Biochemist: The target is Rex, a redox-sensing transcriptional repressor from Fibrobacterota, possibly just one domain of it. Its sequence is: MKNKVPIPSLERLCSIYHILEQLETNGTEKVSSAQLGKELCVNAYSVRKDISYFGEIGNCRAGYEVSRLKEHLKVNLGFDIARTICVVGLGRLGCAILDYGLLPESDFRIVAGFDSNINKLETIHTDIPLYPAHEIVNVVKRKKIELGVIAVPGDAAAETARRLSDGGVRGIVNFSPAVIKSQNNVFIRNMDLVVEFRILSVLTN

The starting 72-residue minibinder is: NNGGETEKEIKARIIRNSKNNMSFFNSILAKKQKKLAAVEPDSPRAKQLREMIEAVQEELEMAAALLKLAQQ

Predicted starting complex, target first:
């Protein structure tokens, strides 16, 4: 467990890992902390400090070997362990996410979908098992589902998060327009962008 | 005011999140467009795929708009 790493550093490290995946795909062999910092809009020192939370990786001024740094972060961030995801709310966006499949180089798998409209459960074309929304707690427990995606209407978001948490989900990505506060040690990432536009509007006024 | 994130840190977070969202939804879009090309254009399945694509494109447009604004 990396409970000594600040959350903002963990967020940047996840982004660094993603950048490294892209660089490796493009055949780039080395990257500097300054180059990574430019992509993340932070200085090179912050990048080196973020990486240093997981020990020494040969922090040299010549830069990092892309594949070596990527593998180092993969292990330390836990991306080498299979993780399961469910999707709640099978409207247009929920369905689009539902059969996304595996994320690159990690075993993030979507293993269940939920919707309150029982007719959708019979008409949606997918190989992924679908369940009524009232079964969330039982199915999440039985399948030991670790992560959840919320794509329900805003007025259903809080109850959905509560059911996911009660079933044992500890991380949620929320695409609904309602902001959901963390509870029961569940990490929630709210993805509604209206708030971000309002913040930028204030900052640029 | 030092009550939280600086303006630079707020912009950096928004830039990072927008880029990550765009990467995620671009991957979904590519997969759905490939599936759409393989099905009968007037089928109910094609309609479902187009609706999914529209929703993903809306997410991409929002993330791209945020990225552009945050980079000013």
């Amino acid at each position: 467990m990396k409970n000594k790493v600040p959350i903002p550093s963990l967020e940047r490290l996840c982004s660094i890992y993603h950048i490294l995946e892209q660089l490796e795909t493009n055949g780039t062999e080395k990257v500097s902390s300054a180059q990574l910092g430019k992509e993340l809009c932070v200085n090179a020192y912050s990048v080196r400090k973020d990486i240093s939370y997981f020990g020494e990786i040969g922090n040299c001024r010549a830069g990092y070997e892309v594949s070596r740094l990527k593998e180092h972060l993969k292990v330390n961030l836990g991306f080498d362990i299979a993780r399961t995801i469910c999707v709640v709310g099978l409207g247009r966006l929920g369905c689009a996410i539902l059969d996304y499949g595996l994320l690159p180089e990690s075993d993030f798998r979507i293993v269940a979908g939920f919707d309150s409209n029982i007719n959708k459960l019979e008409t949606i074309h997918t190989d992924i098992p679908l369940y009524p929304a009232h079964e969330i707690v039982n199915v999440v427990k039985r399948k030991k589902i670790e992560l959840g995606v919320i794509a329900v209407p805003g007025d259903a978001a809080a109850e959905t998060a509560r059911r996911l948490s009660d079933g044992g989900v500890r991380g949620i990505v929320n695409f609904s327009p309602a902001v959901i506060k963390s509870q029961n040690n569940v990490f929630i990432r709210n993805m509604d962008l209206v708030v971000e536009f309002r913040i930028l509007s204030v900052l640029t006024n | 005011n030092n009550g939280g994130e600086t303006e630079k840190e707020i912009k950096a977070r928004i830039i990072r999140n927008s880029k990550n969202n765009m990467s995620f939804f671009n991957s979904i879009l590519a997969k759905k467009q490939k599936k759409l090309a393989a099905v009968e254009p007037d089928s109910p399945r094609a309609k479902q795929l187009r609706e999914m694509i529209e929703a993903v494109q809306e997410e991409l447009e929002m993330a791209a708009a945020l990225l552009k604004l945050a980079q000013q």

Where does it sit?

Structural biologist: Two binder helices lie across a mostly helical site, including the target's S15 and H18, R92 to Y100, and L193 to L203. All structures and binding effects here are model predictions, with no assay behind them.

Biochemist: The first step is L66M+L69T. Binder L66 rests against target L193, E196 and F197, and binder L69 against F197 and L200. Does it bind better?

Structural biologist: No, it is predicted to be far worse. M66 keeps its neighbours and adds target L200, but T69 and binder M62 lose F197. Poorer coverage of that ring may be the cost.

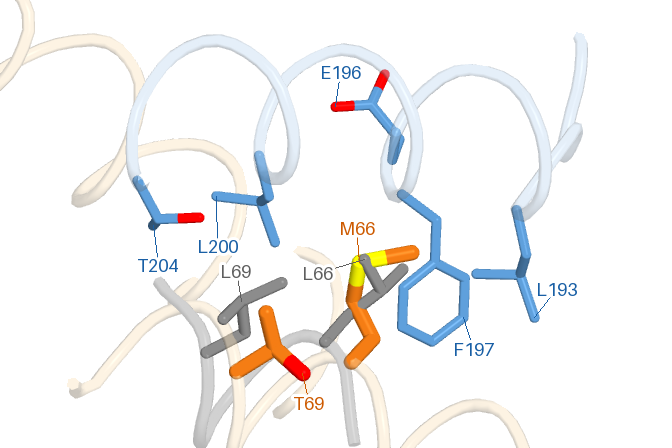
L66M+L69T beside target L193, E196, F197 and L200, with old side chains gray, new ones orange and target residues blue. Here and below, any dashes link polar atoms that lie close in one sampled model; a bond that most other predictions lack is treated as absent in the text.

Biochemist: The parent sequence, our best so far, stays unchanged then. Binder E7 touches target L203, and binder A55 meets target R92 and L93. Does E7V+A55Y sacrifice binding strength?

Structural biologist: Yes, predicted strength falls sharply, and no reliable pose emerges. Tyrosine may be too bulky for alanine's place, though either mutation could be responsible.

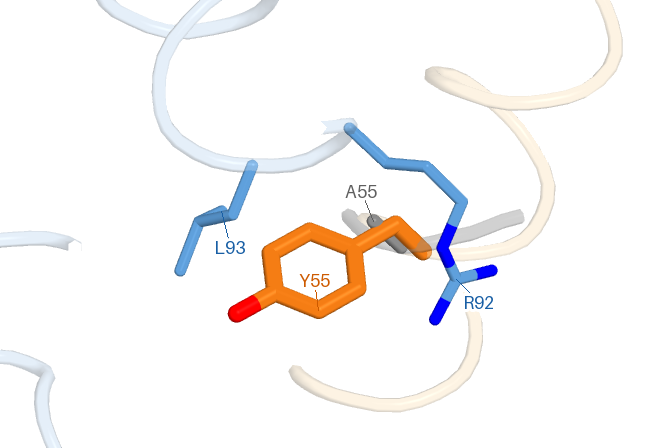
A55Y overlaid on the parent's pose, near target R92 and L93.

Biochemist: Binder R13 forms a salt bridge with target E196, and binder I28 nestles against target A96, I97 and Y100. Predict how R13G+I28T affects complex formation.

Structural biologist: It is predicted to be strongly disfavoured, with the binder's placement uncertain. Glycine removes a charge and can weaken the helix, while threonine probably suits the hydrophobic patch poorly.

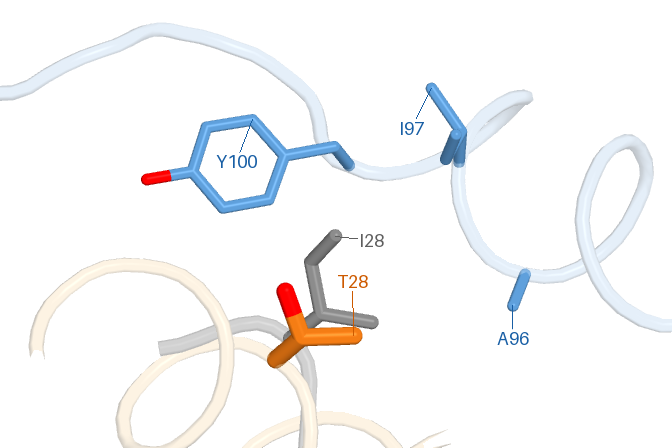
I28T overlaid on the parent's pose, near target A96, I97 and Y100.

Biochemist: Binder E7 borders target L203, and binder M52 covers target C95 and A96. Does E7A+M52R hold on more tightly?

Structural biologist: Seemingly not; its modelled grip loosens greatly, with no convincing pose. Arginine may bring unwelcome charge to a nonpolar spot, but both losing pairs that alter E7 leave its own role open.

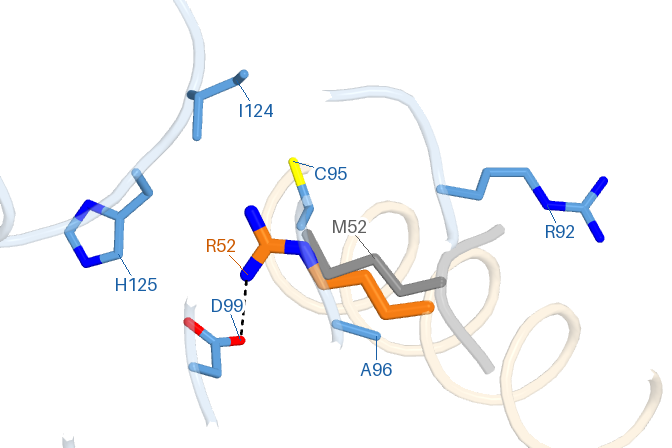
M52R with target R92, C95, A96 and D99.

Biochemist: Binder F25 contacts target L93 and F175, while binder K32 touches target A96 and pairs with D99. Claim: F25I+K32R and the parent bind about equally. True or false?

Structural biologist: False; the variant is expected to bind far worse and has no dependable pose. Arginine keeps the charge, so I suspect the missing aromatic ring, though neither mutation is tried alone.

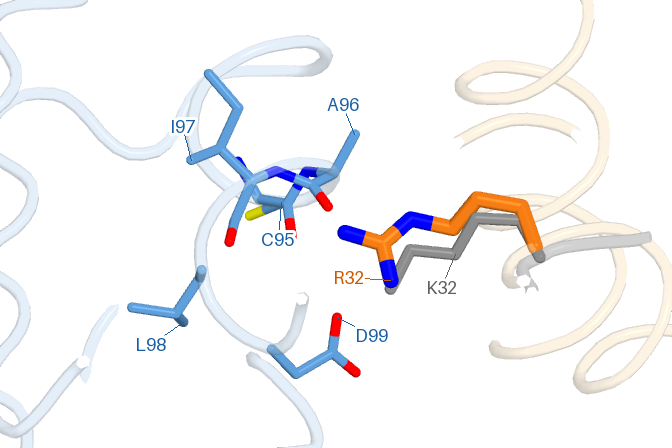
K32R overlaid on the parent's pose, near target A96 and D99.

Biochemist: Binder N20 hydrogen-bonds to target S15, and binder A65 touches target F197. Is binding better with N20R+A65I?

Structural biologist: No, the prediction is worse. R20 trades that bond for contact with target H18 and approaches the like-charged R189, probably a poor exchange. I65 still meets F197, but binder M62 and L69 lose target L193 and L200, respectively.

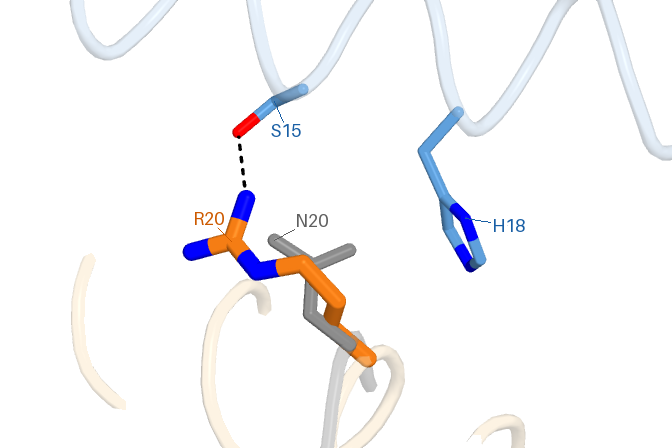
N20R with target S15 and H18.

Biochemist: Binder S23 hydrogen-bonds to target H18, and binder V56 only grazes target A96. Does S23N+V56A cost strength?

Structural biologist: Yes, a great deal in the prediction, which finds no trustworthy pose. Asparagine may not reproduce serine's bonding geometry, or valine may support the binder's own fold.

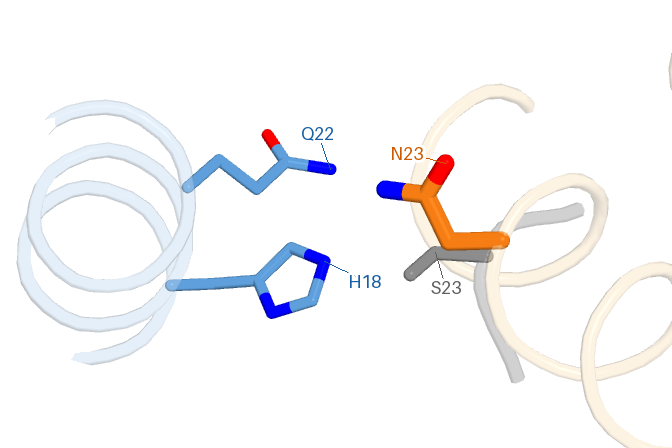
S23N overlaid on the parent's pose, near target H18 and Q22.

Biochemist: Binder A55 sits against target R92 and L93, and binder E59 also meets L93. What does A55F+E59L do to complex formation?

Structural biologist: It is predicted to be heavily disfavoured, without a clear binding mode. A ring at 55 again suggests crowding, although losing the glutamate could matter too.

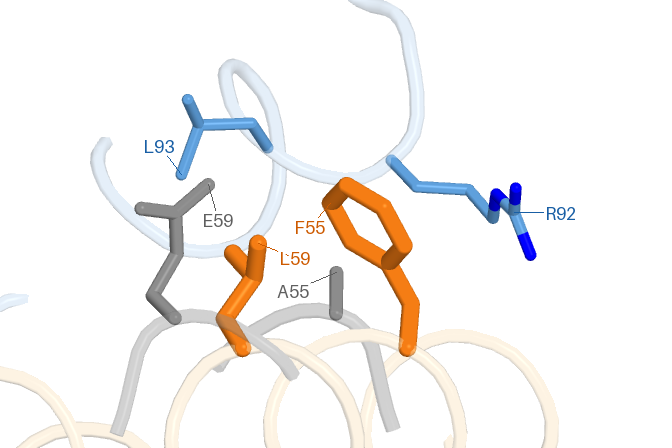
A55F+E59L with target R92 and L93.

Biochemist: Binder N21 brushes target M191 and L193, and binder L66 lies on target L193, E196 and F197. Does N21S+L66Q grip more tightly?

Structural biologist: Seemingly not; the computed grip is much looser and the pose unresolved. Glutamine is polar for that patch. With methionine also in a losing pair, leucine may simply fit position 66 best.

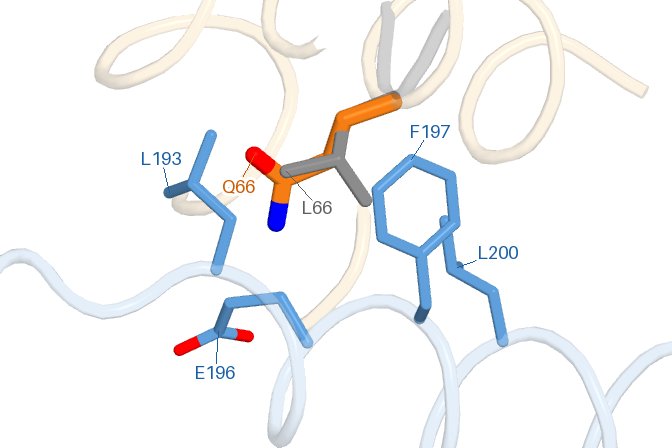
L66Q overlaid on the parent's pose, near target L193, E196, F197 and L200.

Biochemist: Binder E54 makes a salt bridge to target R92, and binder A55 touches R92 and L93. True or false: E54Y+A55V binds about as well as the parent?

Structural biologist: False; predicted binding is far worse, with no secure placement. Tyrosine cannot supply the negative charge, and even valine may crowd position 55.

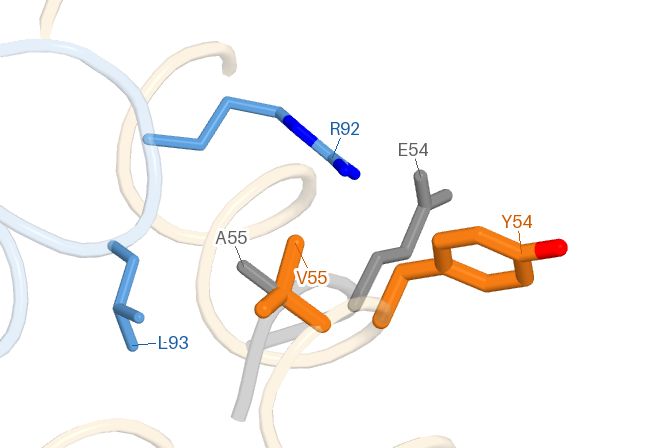
E54Y+A55V overlaid on the parent's pose, near target R92 and L93.

Biochemist: Binder I14 leans on target E196 and L200, and binder E54 pairs with target R92. Does I14T+E54K improve binding?

Structural biologist: No, it is modelled as far worse, with an unreliable pose. Lysine would repel R92, and threonine offers L200 less hydrophobic surface. Either could contribute.

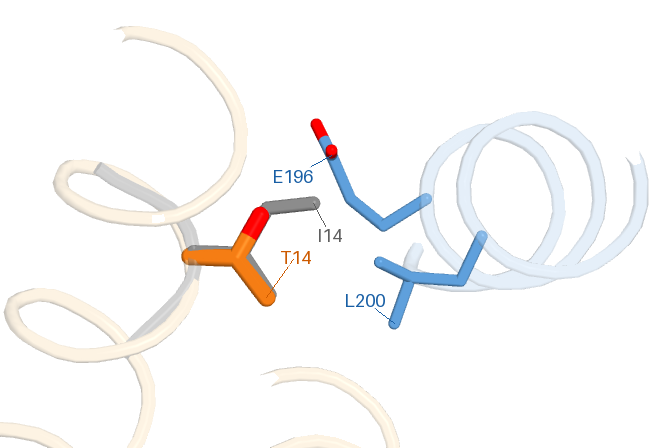
I14T overlaid on the parent's pose, near target E196 and L200.

Biochemist: Binder N17 makes only glancing contact with target R189, and binder R45 rests on target H125. Does N17R+R45E sacrifice strength?

Structural biologist: No, predicted strength improves, and this becomes the parent sequence. R17 forms salt bridges with target E11 and E196, while E45 still touches H125. The bridges plausibly outweigh R17's closeness to the positive R189, though R45E may share the credit.

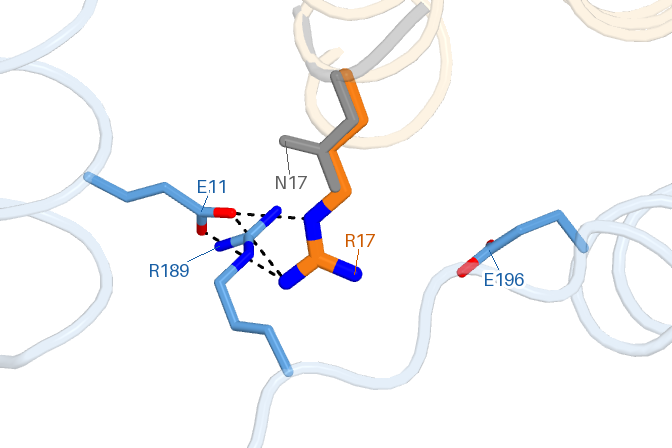
N17R with target E11, R189 and E196.

Biochemist: In this parent, binder N20 bonds to target S15, and binder E59 contacts target L93. Predict the effect of N20H+E59P on the complex.

Structural biologist: Its formation is predicted to be strongly disfavoured. H20 keeps the S15 bond and adds target H18, but P59 leaves L93 and just skims target L193. Binder R13 and I14 lose target E196, and binder F25 loses L93. Proline probably distorts the second helix, unsettling the wider interface.

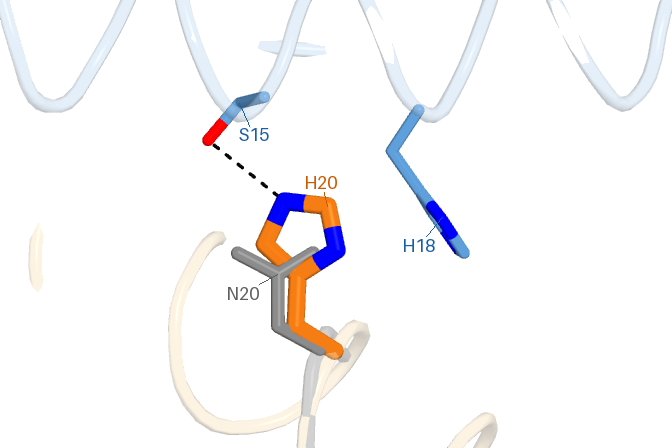
N20H with target S15 and H18.

Biochemist: N20Y+N26S changes that same partner of target S15, plus binder N26, which has no consistent target contact. Does it hold on more tightly?

Structural biologist: Seemingly not; its predicted grip loosens, so the parent stays. Y20 gives up the S15 bond, bonds to the backbone of target C14 and touches H18. S26 stays unengaged, and binder F24 loses target I97. Every replacement tried at 20 is larger than asparagine, so size may matter.

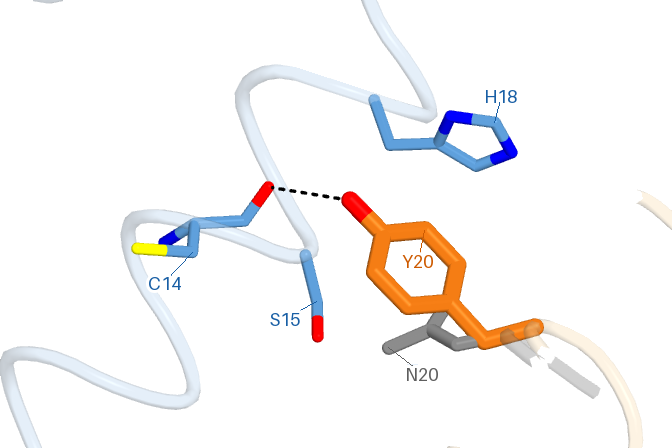
N20Y with target C14, S15 and H18.

Biochemist: Binder K11 lightly touches target L200, as binder N21 does target M191 and L193. Claim: K11R+N21L and the parent bind about equally. True or false?

Structural biologist: False; the variant is predicted to bind better, and both mutations are kept. L21 settles against M191 and L193, while R11 merely brushes target L200 and T204. Binder R17 gains a bond to target N190's backbone but loses its bridge to target E11. Binder K35 loses its bridge to target D99, and binder L66 loses a contact with L200. Leucine's hydrophobic fit is the likeliest benefit, though it is not tested alone.

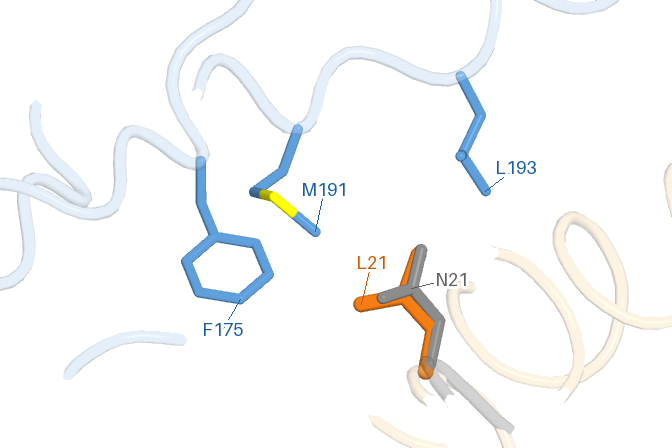
N21L with target F175, M191 and L193.

Biochemist: Which design comes out best overall?

Structural biologist: The one carrying K11R+N17R+N21L+R45E, which has a confidently modelled interface and better predicted binding than the start: NNGGETEKEIRARIIRRSKNLMSFFNSILAKKQKKLAAVEPDSPEAKQLREMIEAVQEELEMAAALLKLAQQ

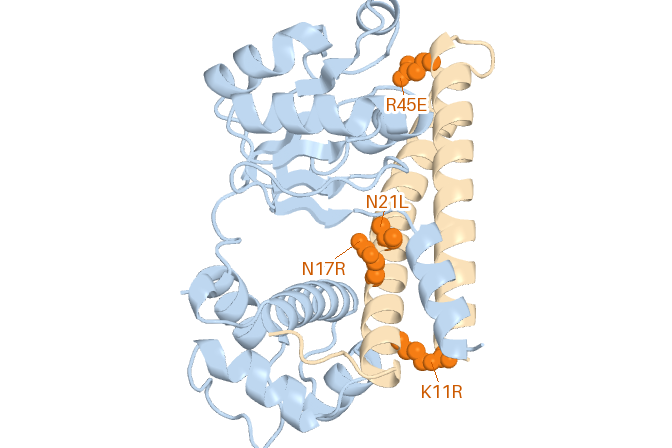
The final complex, with the target pale blue, the binder pale orange and side chains that differ from the start as orange spheres.

Biochemist: So what does this target want from a binder?

Structural biologist: With the caution that every mutation comes paired, the predictions favor hydrophobic coverage. That means binder F25 on target L93 and F175, binder I28 and M52 around target A96, and binder I14, L21, L66 and L69 along the target's stretch from M191 to L200.

Around these, they favor complementary charges: binder R13 and R17 for target E196, binder K32 for target D99, and binder E54 and E58 for target R92. Compact polar side chains, binder N20 and S23, suit target S15 and H18.

They argue against enlarging binder positions 20 and 55, making the hydrophobic contacts polar, facing target R92 with a positive charge, and putting proline or glycine within the helices.